The binder covered a mostly helical surface of an acyl carrier protein from Streptosporangiaceae, where exposed hydrophobic side chains lay beside an acidic stretch and an adjoining loop. Binding effects were inferred from computed structures of the complex, and neither structures nor outcomes were measured.

Target sequence: MPREVRAGTRVSRHPVTRRKETPVDDLRSWLTQRVASYLGKDPSEISPSVSLAAYGLDSVYAFAVCGDIEDHFDLSIDPTVAWDCETIDALADHVSTLVEQR

Starting nanobody: QVQLQESGGGLVQPGGSLRLSCTASESNAIIYNMGWYRQISGKERELVARISGNRGRTDYSDSVKGRFTITRDNTKNTVYLQMNSLKRGDTAVYYCNAYLLVDGRVQNIWGQGTQVTVSS

Predicted structure:
């Protein structure tokens, strides 16, 4: 990140370098942030492979997470299927499938 | 026991309007989503409209987009379906459906159905 703005430099010359990110990796990171927020934790404290129940995520917050997914991705989730996903990894895989099918 | 109370069905001429309402009876239930399905005679029950999500995301079948509007009143655990520009093909039994959490368990419950008949 440059610390100064050069006079006469136009935005049109900014680099267009974006790394292709896997959609499931982005989704996993996003879910981790949402779950951490509901638990009052830093995302670094949440492992996507650990059971959400082990972190104490209750059913009310589980519904809230599902609602956030629907709002963010503009898709429908069957909450009983999402409820069977015990980890962020499992939930991310399920949601990734829904995104690909839309 | 949570029950869904539906109202607003009836007979209407083509081009007319009806408003359905559906109220969940239990105030301690946490509603995930609510919506309307319909069963046209001789066919499977199909989605008409659903409202869900923390911001009230809506989903409509293609056959009703632009004519039907679903809204909710979270203070009353009630969803409404405003049906405008009704067509003979909208004739069906309309069922309210909800996914909700009661006593730590997810439940999917249905109303009894209300008949909508579009006929001259």
């Amino acid at each position: 990140m440059p610390r100064e703005v050069r006079a006469g430099t136009r935005v049109s010359r900014h680099p267009v370098t974006r790394r292709k990110e896997t959609p499931v990796d982005d989704l996993r990171s996003w879910l981790t942030q949402r779950v951490a927020s509901y638990l009052g934790k830093d995302p670094s404290e949440i492992s996507p492979s650990v059971s959400l129940a082990a972190y104490g995520l209750d059913s009310v917050y589980a519904f809230a997470v599902c609602g956030d997914i629907e709002d963010h991705f503009d898709l429908s989730i069957d909450p009983t299927v999402a409820w069977d996903c015990e980890t962020i990894d499992a939930l991310a895989d399920h949601v990734s499938t829904l995104v690909e099918q839309r | 026991q949570v029950q869904l109370q539906e109202s607003g069905g009836g007979l209407v001429q083509p081009g007319g309007s009806l408003r359905l309402s559906c109220t969940a009876s239990e105030s301690n239930a946490i509603i995930y989503n609510m919506g309307w399905y319909r069963q046209i005679s001789g066919k499977e029950r199909e989605l008409v409209a659903r409202i869900s999500g923390n911001r009230g995301r809506t989903d409509y079948s293609d056959s009703v987009k632009g004519r039907f509007t679903i809204t909710r009143d979270n203070t009353k655990n009630t969803v409404y379906l405003q049906m405008n520009s009704l067509k003979r093909g909208d004739t069906a039994v309309y069922y309210c459906n909800a996914y909700l959490l009661v006593d730590g368990r997810v439940q999917n419950i249905w109303g009894q159905g209300t008949q909508v008949t579009v006929s001259s």

Numbering ran sequentially along each chain, without an antibody numbering scheme. At the start, the binder's CDR1 lay against target V60, F63, C66, E70 and P79. CDR2 made largely polar contacts from target A64 to S76, and CDR3 met target S59, V60, F63, P79, T80 and W83. Each variant carried binder replacements and was compared with the parent sequence, the best design up to that point.

Predicted effect on affinity, S52D/G53S/N54L in CDR2: strongly detrimental. The variant could not be placed reliably on the target. In the parent, S52 had hydrogen-bonded to target E70, G53 had grazed the same helix, and N54 had bonded to target A64, D68 and D71. A carboxylate facing E70 and a leucine among acids were both plausible liabilities.

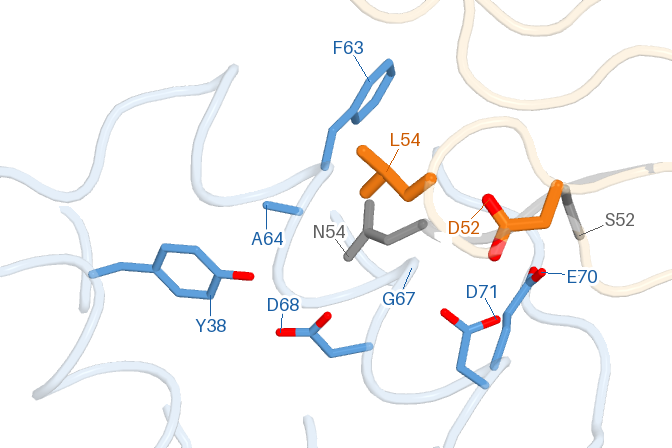
N54L and S52D laid onto the parent's pose near target A64, D68, E70 and D71, with old side chains gray, new ones orange and target residues blue. These views use one predicted model apiece and draw its polar contacts as dashes; some don't hold up in repeat predictions, and the text doesn't count them.

In terms of predicted binding, Y32F/S52T/G104L, with a replacement in each CDR, was a large step backward. No dependable complex emerged. Binder Y32 had rested against target F63, C66 and P79 while hydrogen-bonding to E70 and the C66 backbone. Phenylalanine kept the ring but lacked the hydroxyl, a possible cause that could not be separated from the added bulk at 52 and 104.

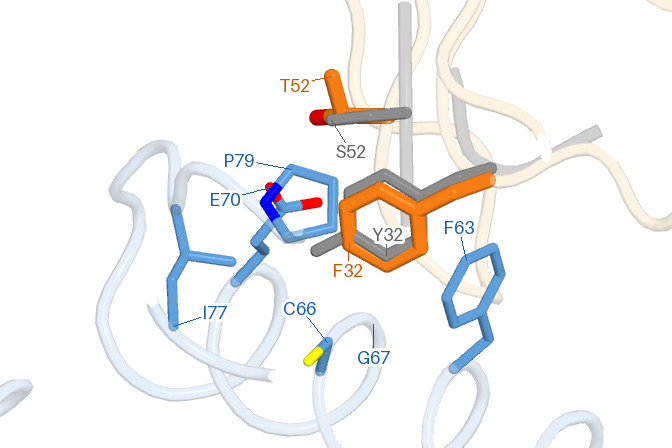
Y32F and S52T near target F63, C66, E70 and P79.

Our model suggested that I30W/Y32W/N54V, in CDR1 and CDR2, severely hindered recognition of the target. The binding geometry was left uncertain. Tryptophans may have crowded the places where I30 had met target V60 and Y32 had reached E70, while valine could not make the side-chain hydrogen bonds of N54.

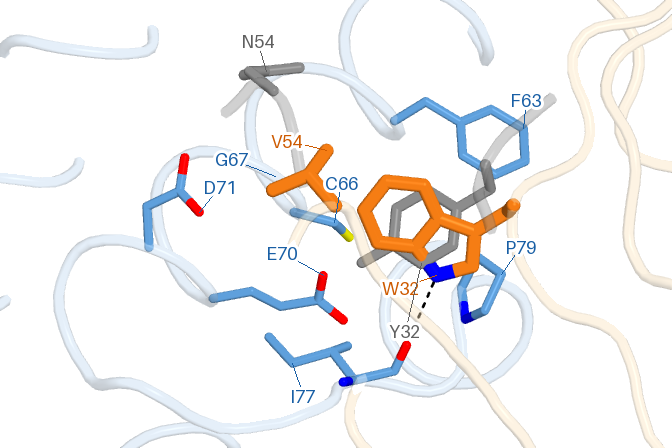
Y32W and N54V near target F63, C66, E70 and D71.

Predicted effect on affinity, S52V/G53V/G104D, in CDR2 and CDR3: strongly beneficial. D104 hydrogen-bonded to target S59, which glycine had only brushed. V52 gave up the serine's bond to target E70, and V53 made no lasting contact. Nearby, binder Y32 gained contact with target G67 and R55 bonded to the A64 backbone, while N54 lost its hold on both and I30 left target V60. The valines may have reshaped CDR2, but no replacement could be credited alone. This variant became the parent sequence.

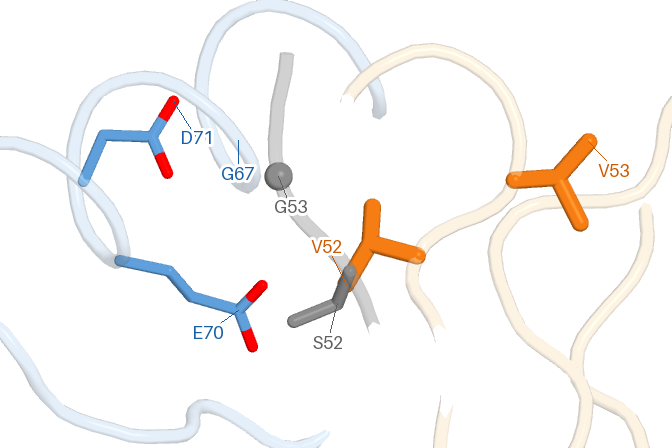
S52V and G53V near target G67, E70 and D71.

In terms of predicted binding, V106P in CDR3 was a step backward. Valine had fitted against target F63, P79, T80 and W83, whereas proline retained only T80 and W83. The branched side chain apparently filled this hydrophobic site better, and proline may also have constrained the loop.

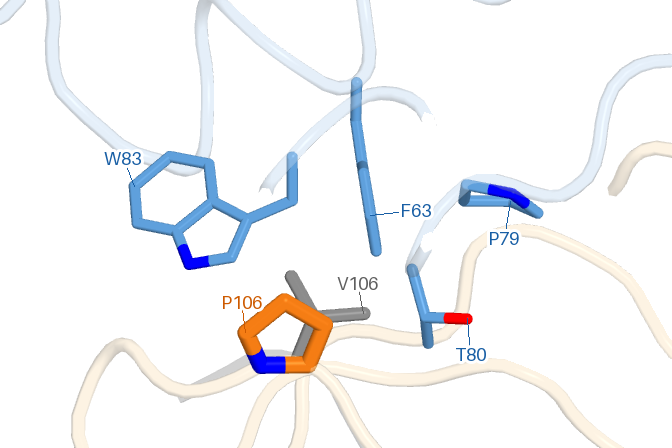
V106P near target F63, P79, T80 and W83.

Our model suggested that I30Y in CDR1 did not appreciably affect recognition of the target. Tyrosine kept the isoleucine's contact with target F63 and also reached V60. The ring was accommodated, but the extra contact brought no evident advantage, and I30 was kept.

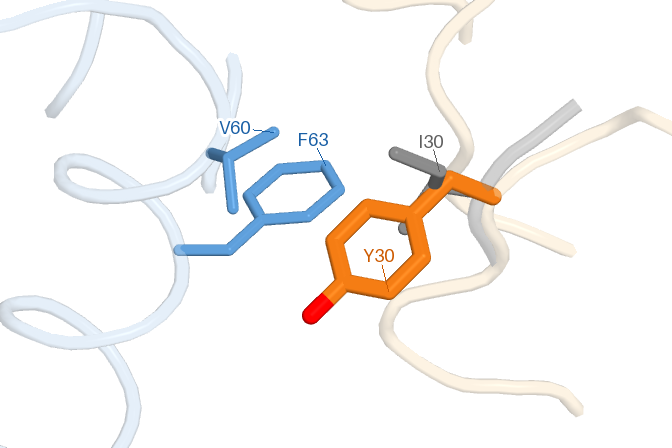
I30Y near target V60 and F63.

Predicted effect on affinity, Y32I/Y99N/D104I, in CDR1 and CDR3: strongly detrimental. The model found no convincing placement. The variant lacked both the ring that had bridged target F63 and E70 and that of Y99, which had covered target D78, P79 and T80 and hydrogen-bonded to D78. Isoleucine at 104 could not supply the side-chain bond to target S59 either.

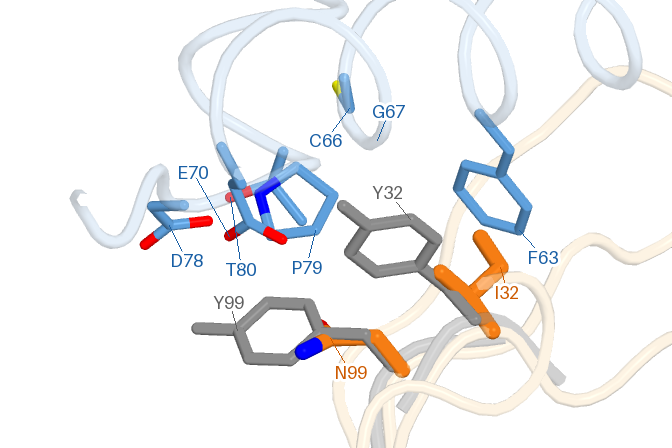
Y32I and Y99N laid onto the parent's pose near target F63, E70, D78 and P79.

In terms of predicted binding, Y32L alone was a large step backward. Leucine held only target F63, losing C66, G67, E70 and P79 along with the tyrosine's hydrogen bonds. Binder R55 also lost its bond to the target's G67 backbone, and a new bond from the D104 backbone to target W83 did not compensate. Hydrophobicity alone seemed insufficient at this CDR1 position, which probably needed the reach and hydroxyl of tyrosine.

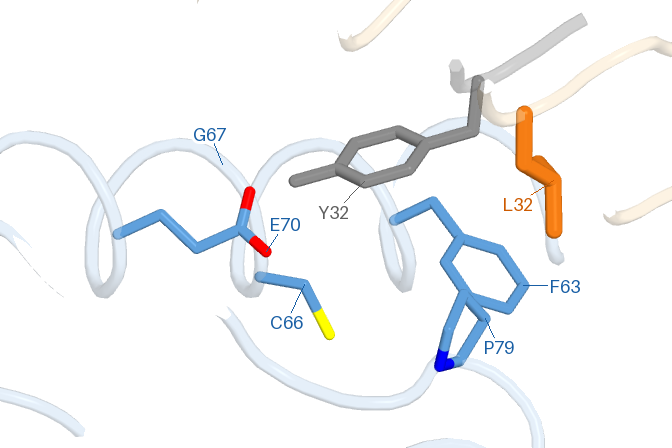
Y32L near target F63, C66, G67, E70 and P79.

Our model suggested that N54S/D104G/V106A, in CDR2 and CDR3, greatly hindered recognition of the target. No trustworthy complex was obtained. N54 had no persistent contact in this parent, so the likelier causes were removing the D104 bond to target S59 and shortening V106 beside target F63 and W83.

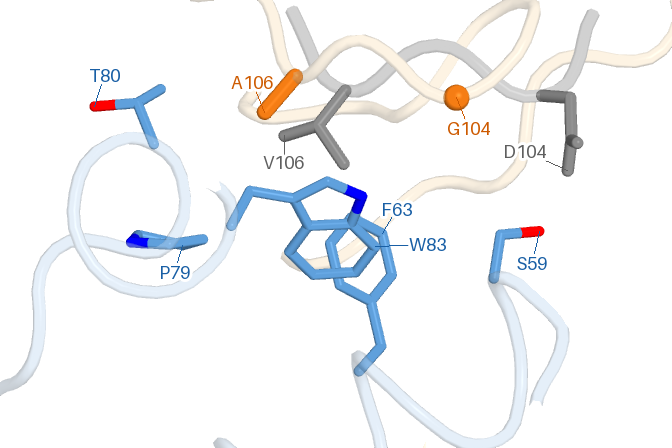
V106A and D104G near target S59, F63, T80 and W83.

Predicted effect on affinity, D59E/L100A/L101F, in CDR2 and CDR3: strongly detrimental. The binder's position could not be established. Binder D59 and L100 had only skimmed target S76 and F63, respectively, while L101 had lain against target S59 and F63. These contacts did not identify the cause.

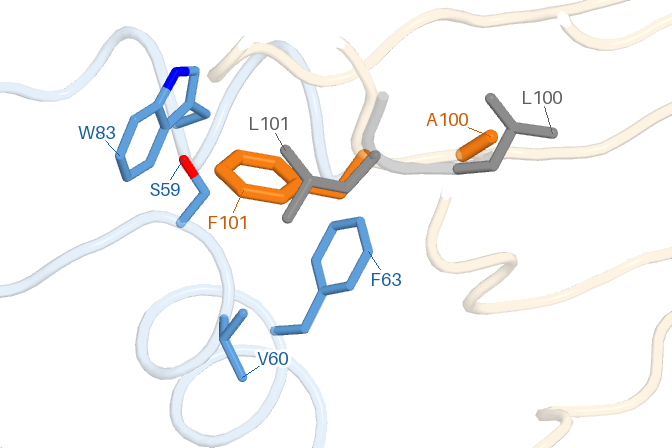
L101F and L100A laid onto the parent's pose near target S59, V60, F63 and W83.

In terms of predicted binding, A29L/I30Y/L101F, in CDR1 and CDR3, was an improvement over the parent sequence. F101 kept the leucine's contacts and extended to target W83, placing a ring against both target aromatics. Y30 added target S59 and V60, including a hydrogen bond to the V60 backbone. L29, like alanine, made no sustained contact. Since I30Y alone had been neutral, F101 was a plausible contributor, though it was not isolated. All three were carried forward.

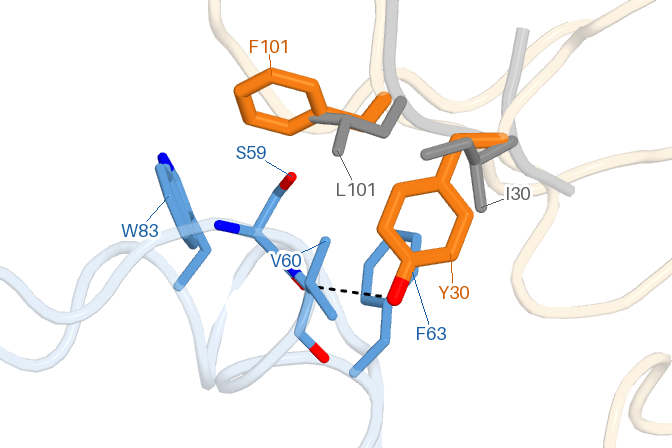
L101F and I30Y near target S59, V60, F63 and W83.

Our model suggested that Y30F/F101W/D104Y, in CDR1 and CDR3, markedly hindered recognition of the target. F30 retained only target V60, losing S59, F63 and the backbone bond. W101 reached the same residues as phenylalanine, Y104 lost the aspartate's faint contact with target W83, and binder R55 no longer lay against target D68. The added aromatic bulk gained no new partners and may have displaced neighboring side chains.

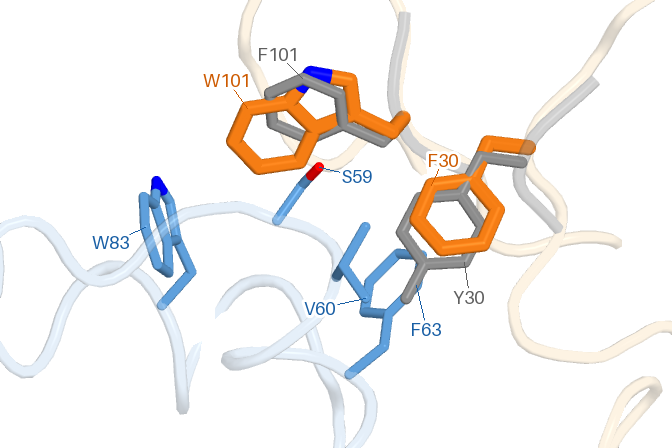
F101W and Y30F near target S59, V60, F63 and W83.

Predicted effect on affinity, R55H/L100R/F101I, in CDR2 and CDR3: strongly detrimental. The complex was poorly defined. Binder R55 had formed salt bridges with target D68 and D71 and bonded to the A64 and G67 backbone, a role ill suited to a shorter, mostly neutral histidine. The variant also lost the ring at 101 and put a charge near target F63.

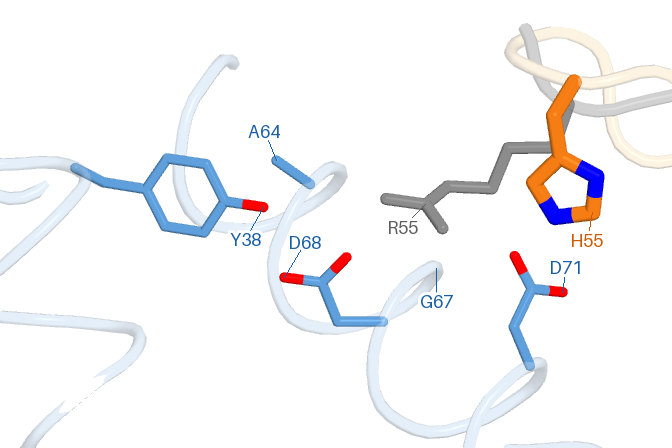
R55H laid onto the parent's pose near target A64, G67, D68 and D71.

In terms of predicted binding, Y30G/R55K/Y99G, spanning the three CDRs, was a major step backward. No credible binding mode appeared. The glycines stripped away side chains that had covered target V60 and F63 on one side and D78 to T80 on the other. Lysine preserved the charge at 55, but its adequacy could not be judged amid those losses.

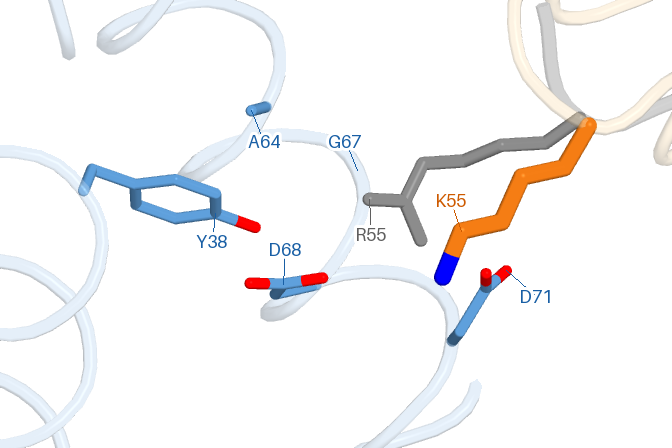
R55K laid onto the parent's pose near target A64, G67, D68 and D71.

Our model suggested that Y99L/F101W/D104N in CDR3 greatly hindered recognition of the target. The binder moved to a different pose. L99 met target Q101 instead of D78, P79 and T80, W101 lay against target V81, C85, A90, D93 and H94, and N104 skirted the region around target C85. Losing Y99 or enlarging F101 may have disfavored the original site.

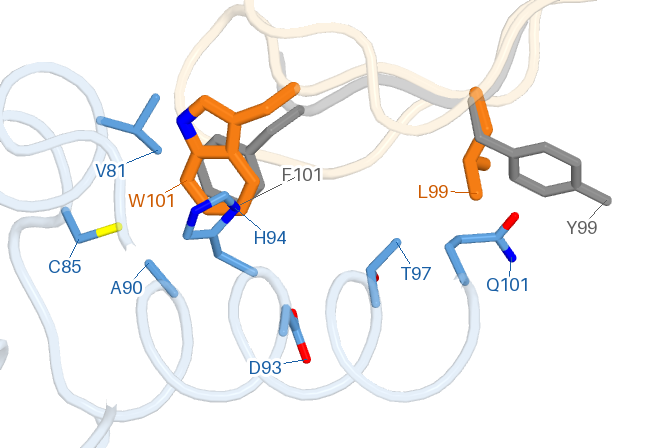
F101W and Y99L, with the parent laid onto the new pose, near target V81, C85, H94 and Q101.

Predicted effect on affinity, L100Y in CDR3: essentially none. Tyrosine, like leucine, only grazed target F63, consistent with a position at the margin of the interface. The binder's D104 backbone gained a hydrogen bond to target W83 without evident benefit, and L100 stayed.

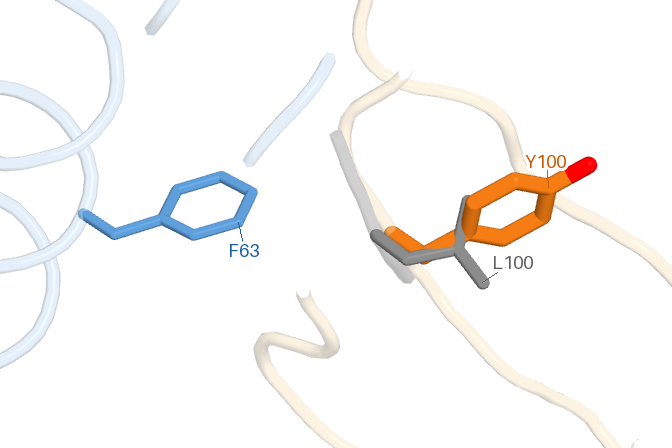
L100Y near target F63.

In terms of predicted binding, Y30I, restoring the original CDR1 residue, was an improvement. Isoleucine kept target V60 and F63 but gave up S59 and the backbone bond. Binder R57 gained a salt bridge with target E70, and R55 settled against D71. Against this, Y32 and R55 lost bonds to the target backbone, and binder D59 approached the like-charged E70. Because the opposite replacement had been neutral earlier, the preference seemed to depend on the surrounding sequence, perhaps on F101 sharing target F63. This variant became the parent sequence.

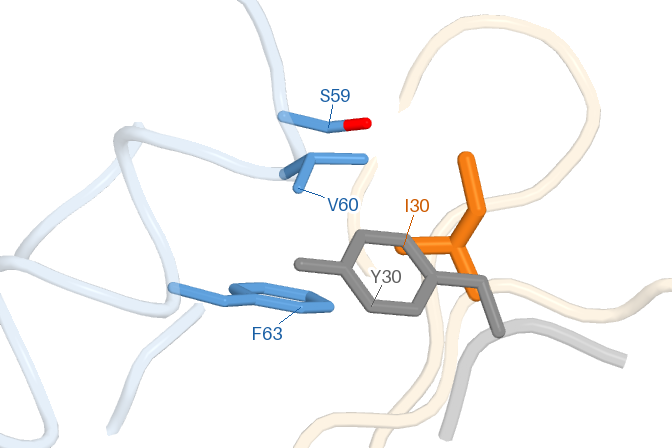
Y30I near target S59, V60 and F63.

Our model suggested that Y32M/V52R/R55S, in CDR1 and CDR2, severely hindered recognition of the target. Its placement was unreliable. Methionine lacked the ring and hydroxyl of Y32, and serine could not replace the R55 salt bridges to target D68 and D71. Arginine at 52, though near target E70, did not rescue the combination.

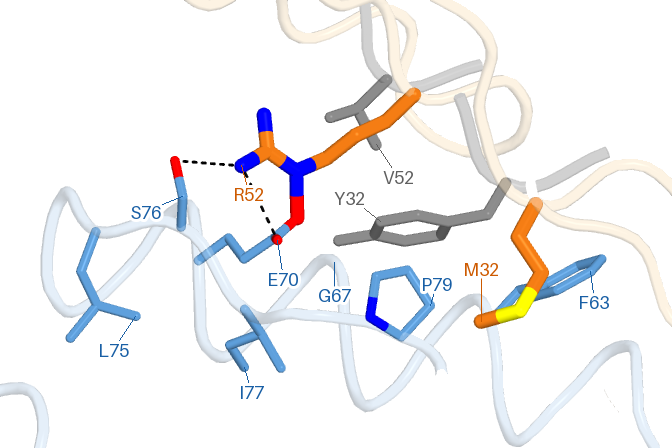
Y32M and V52R near target F63, G67, E70 and P79.

Predicted effect on affinity, N54R/F101L/D104G, in CDR2 and CDR3: strongly detrimental. The model could not settle on a complex. Binder N54 had bonded to the target's F63 backbone, where arginine may have been too long. Leucine at 101 had earlier fallen short of target W83, and glycine at 104 may have loosened the loop.

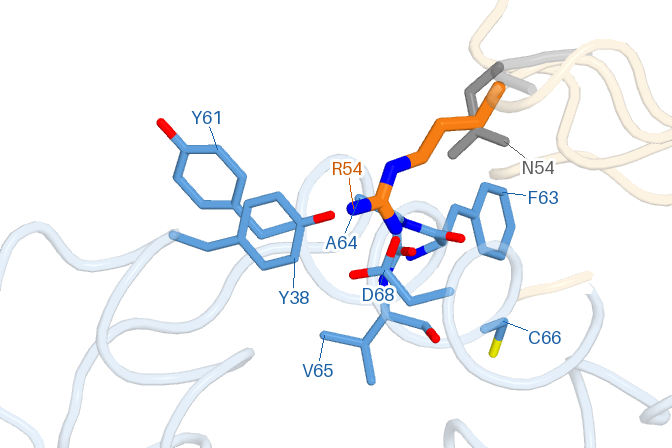
N54R laid onto the parent's pose near target F63, A64, C66 and D68.

The best design overall was the Y30I variant, which differed from the start by A29L/S52V/G53V/L101F/G104D. It had a confidently modelled interface and was predicted to bind far better than the starting nanobody.

Final sequence: QVQLQESGGGLVQPGGSLRLSCTASESNLIIYNMGWYRQISGKERELVARIVVNRGRTDYSDSVKGRFTITRDNTKNTVYLQMNSLKRGDTAVYYCNAYLFVDDRVQNIWGQGTQVTVSS

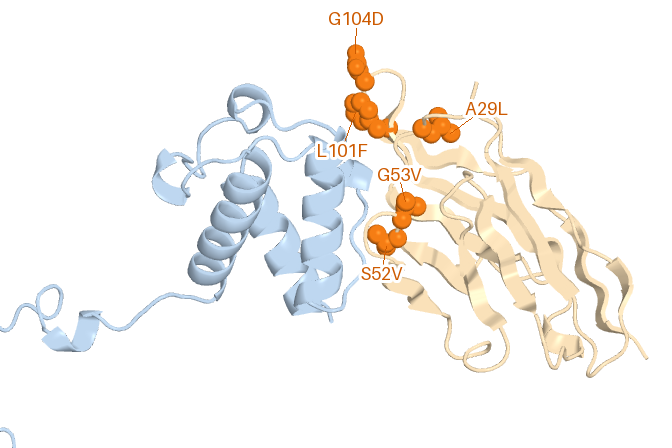
The whole final complex, with the target pale blue, the binder pale orange and side chains differing from the start as orange spheres.

The predictions favored a binder that covered the target's hydrophobic patch and met its acidic stretch with positive charge. Binder Y32 linked the two, resting on target F63, C66 and P79 while bonding to E70. It and V106, against target F63, P79, T80 and W83, had the most direct support from single replacements. Around them, the preferred side chains were a branched aliphatic I30 at target V60 and F63, an aromatic F101 reaching target W83, and Y99 over target D78 and P79. Binder R50, R55 and R57 supplied salt bridges to target D68, E70, D71 and D74. L29, V52, V53, F101 and D104 were supported only in combinations, and position 100 tolerated either leucine or tyrosine.

The predictions argued against leucine at 32 and proline at 106. Less decisively, since other replacements accompanied them, they disfavored other departures from Y32, tryptophan at 101, and the loss of R55 or Y99. Extra contacts or bulk alone did not reliably improve predicted binding.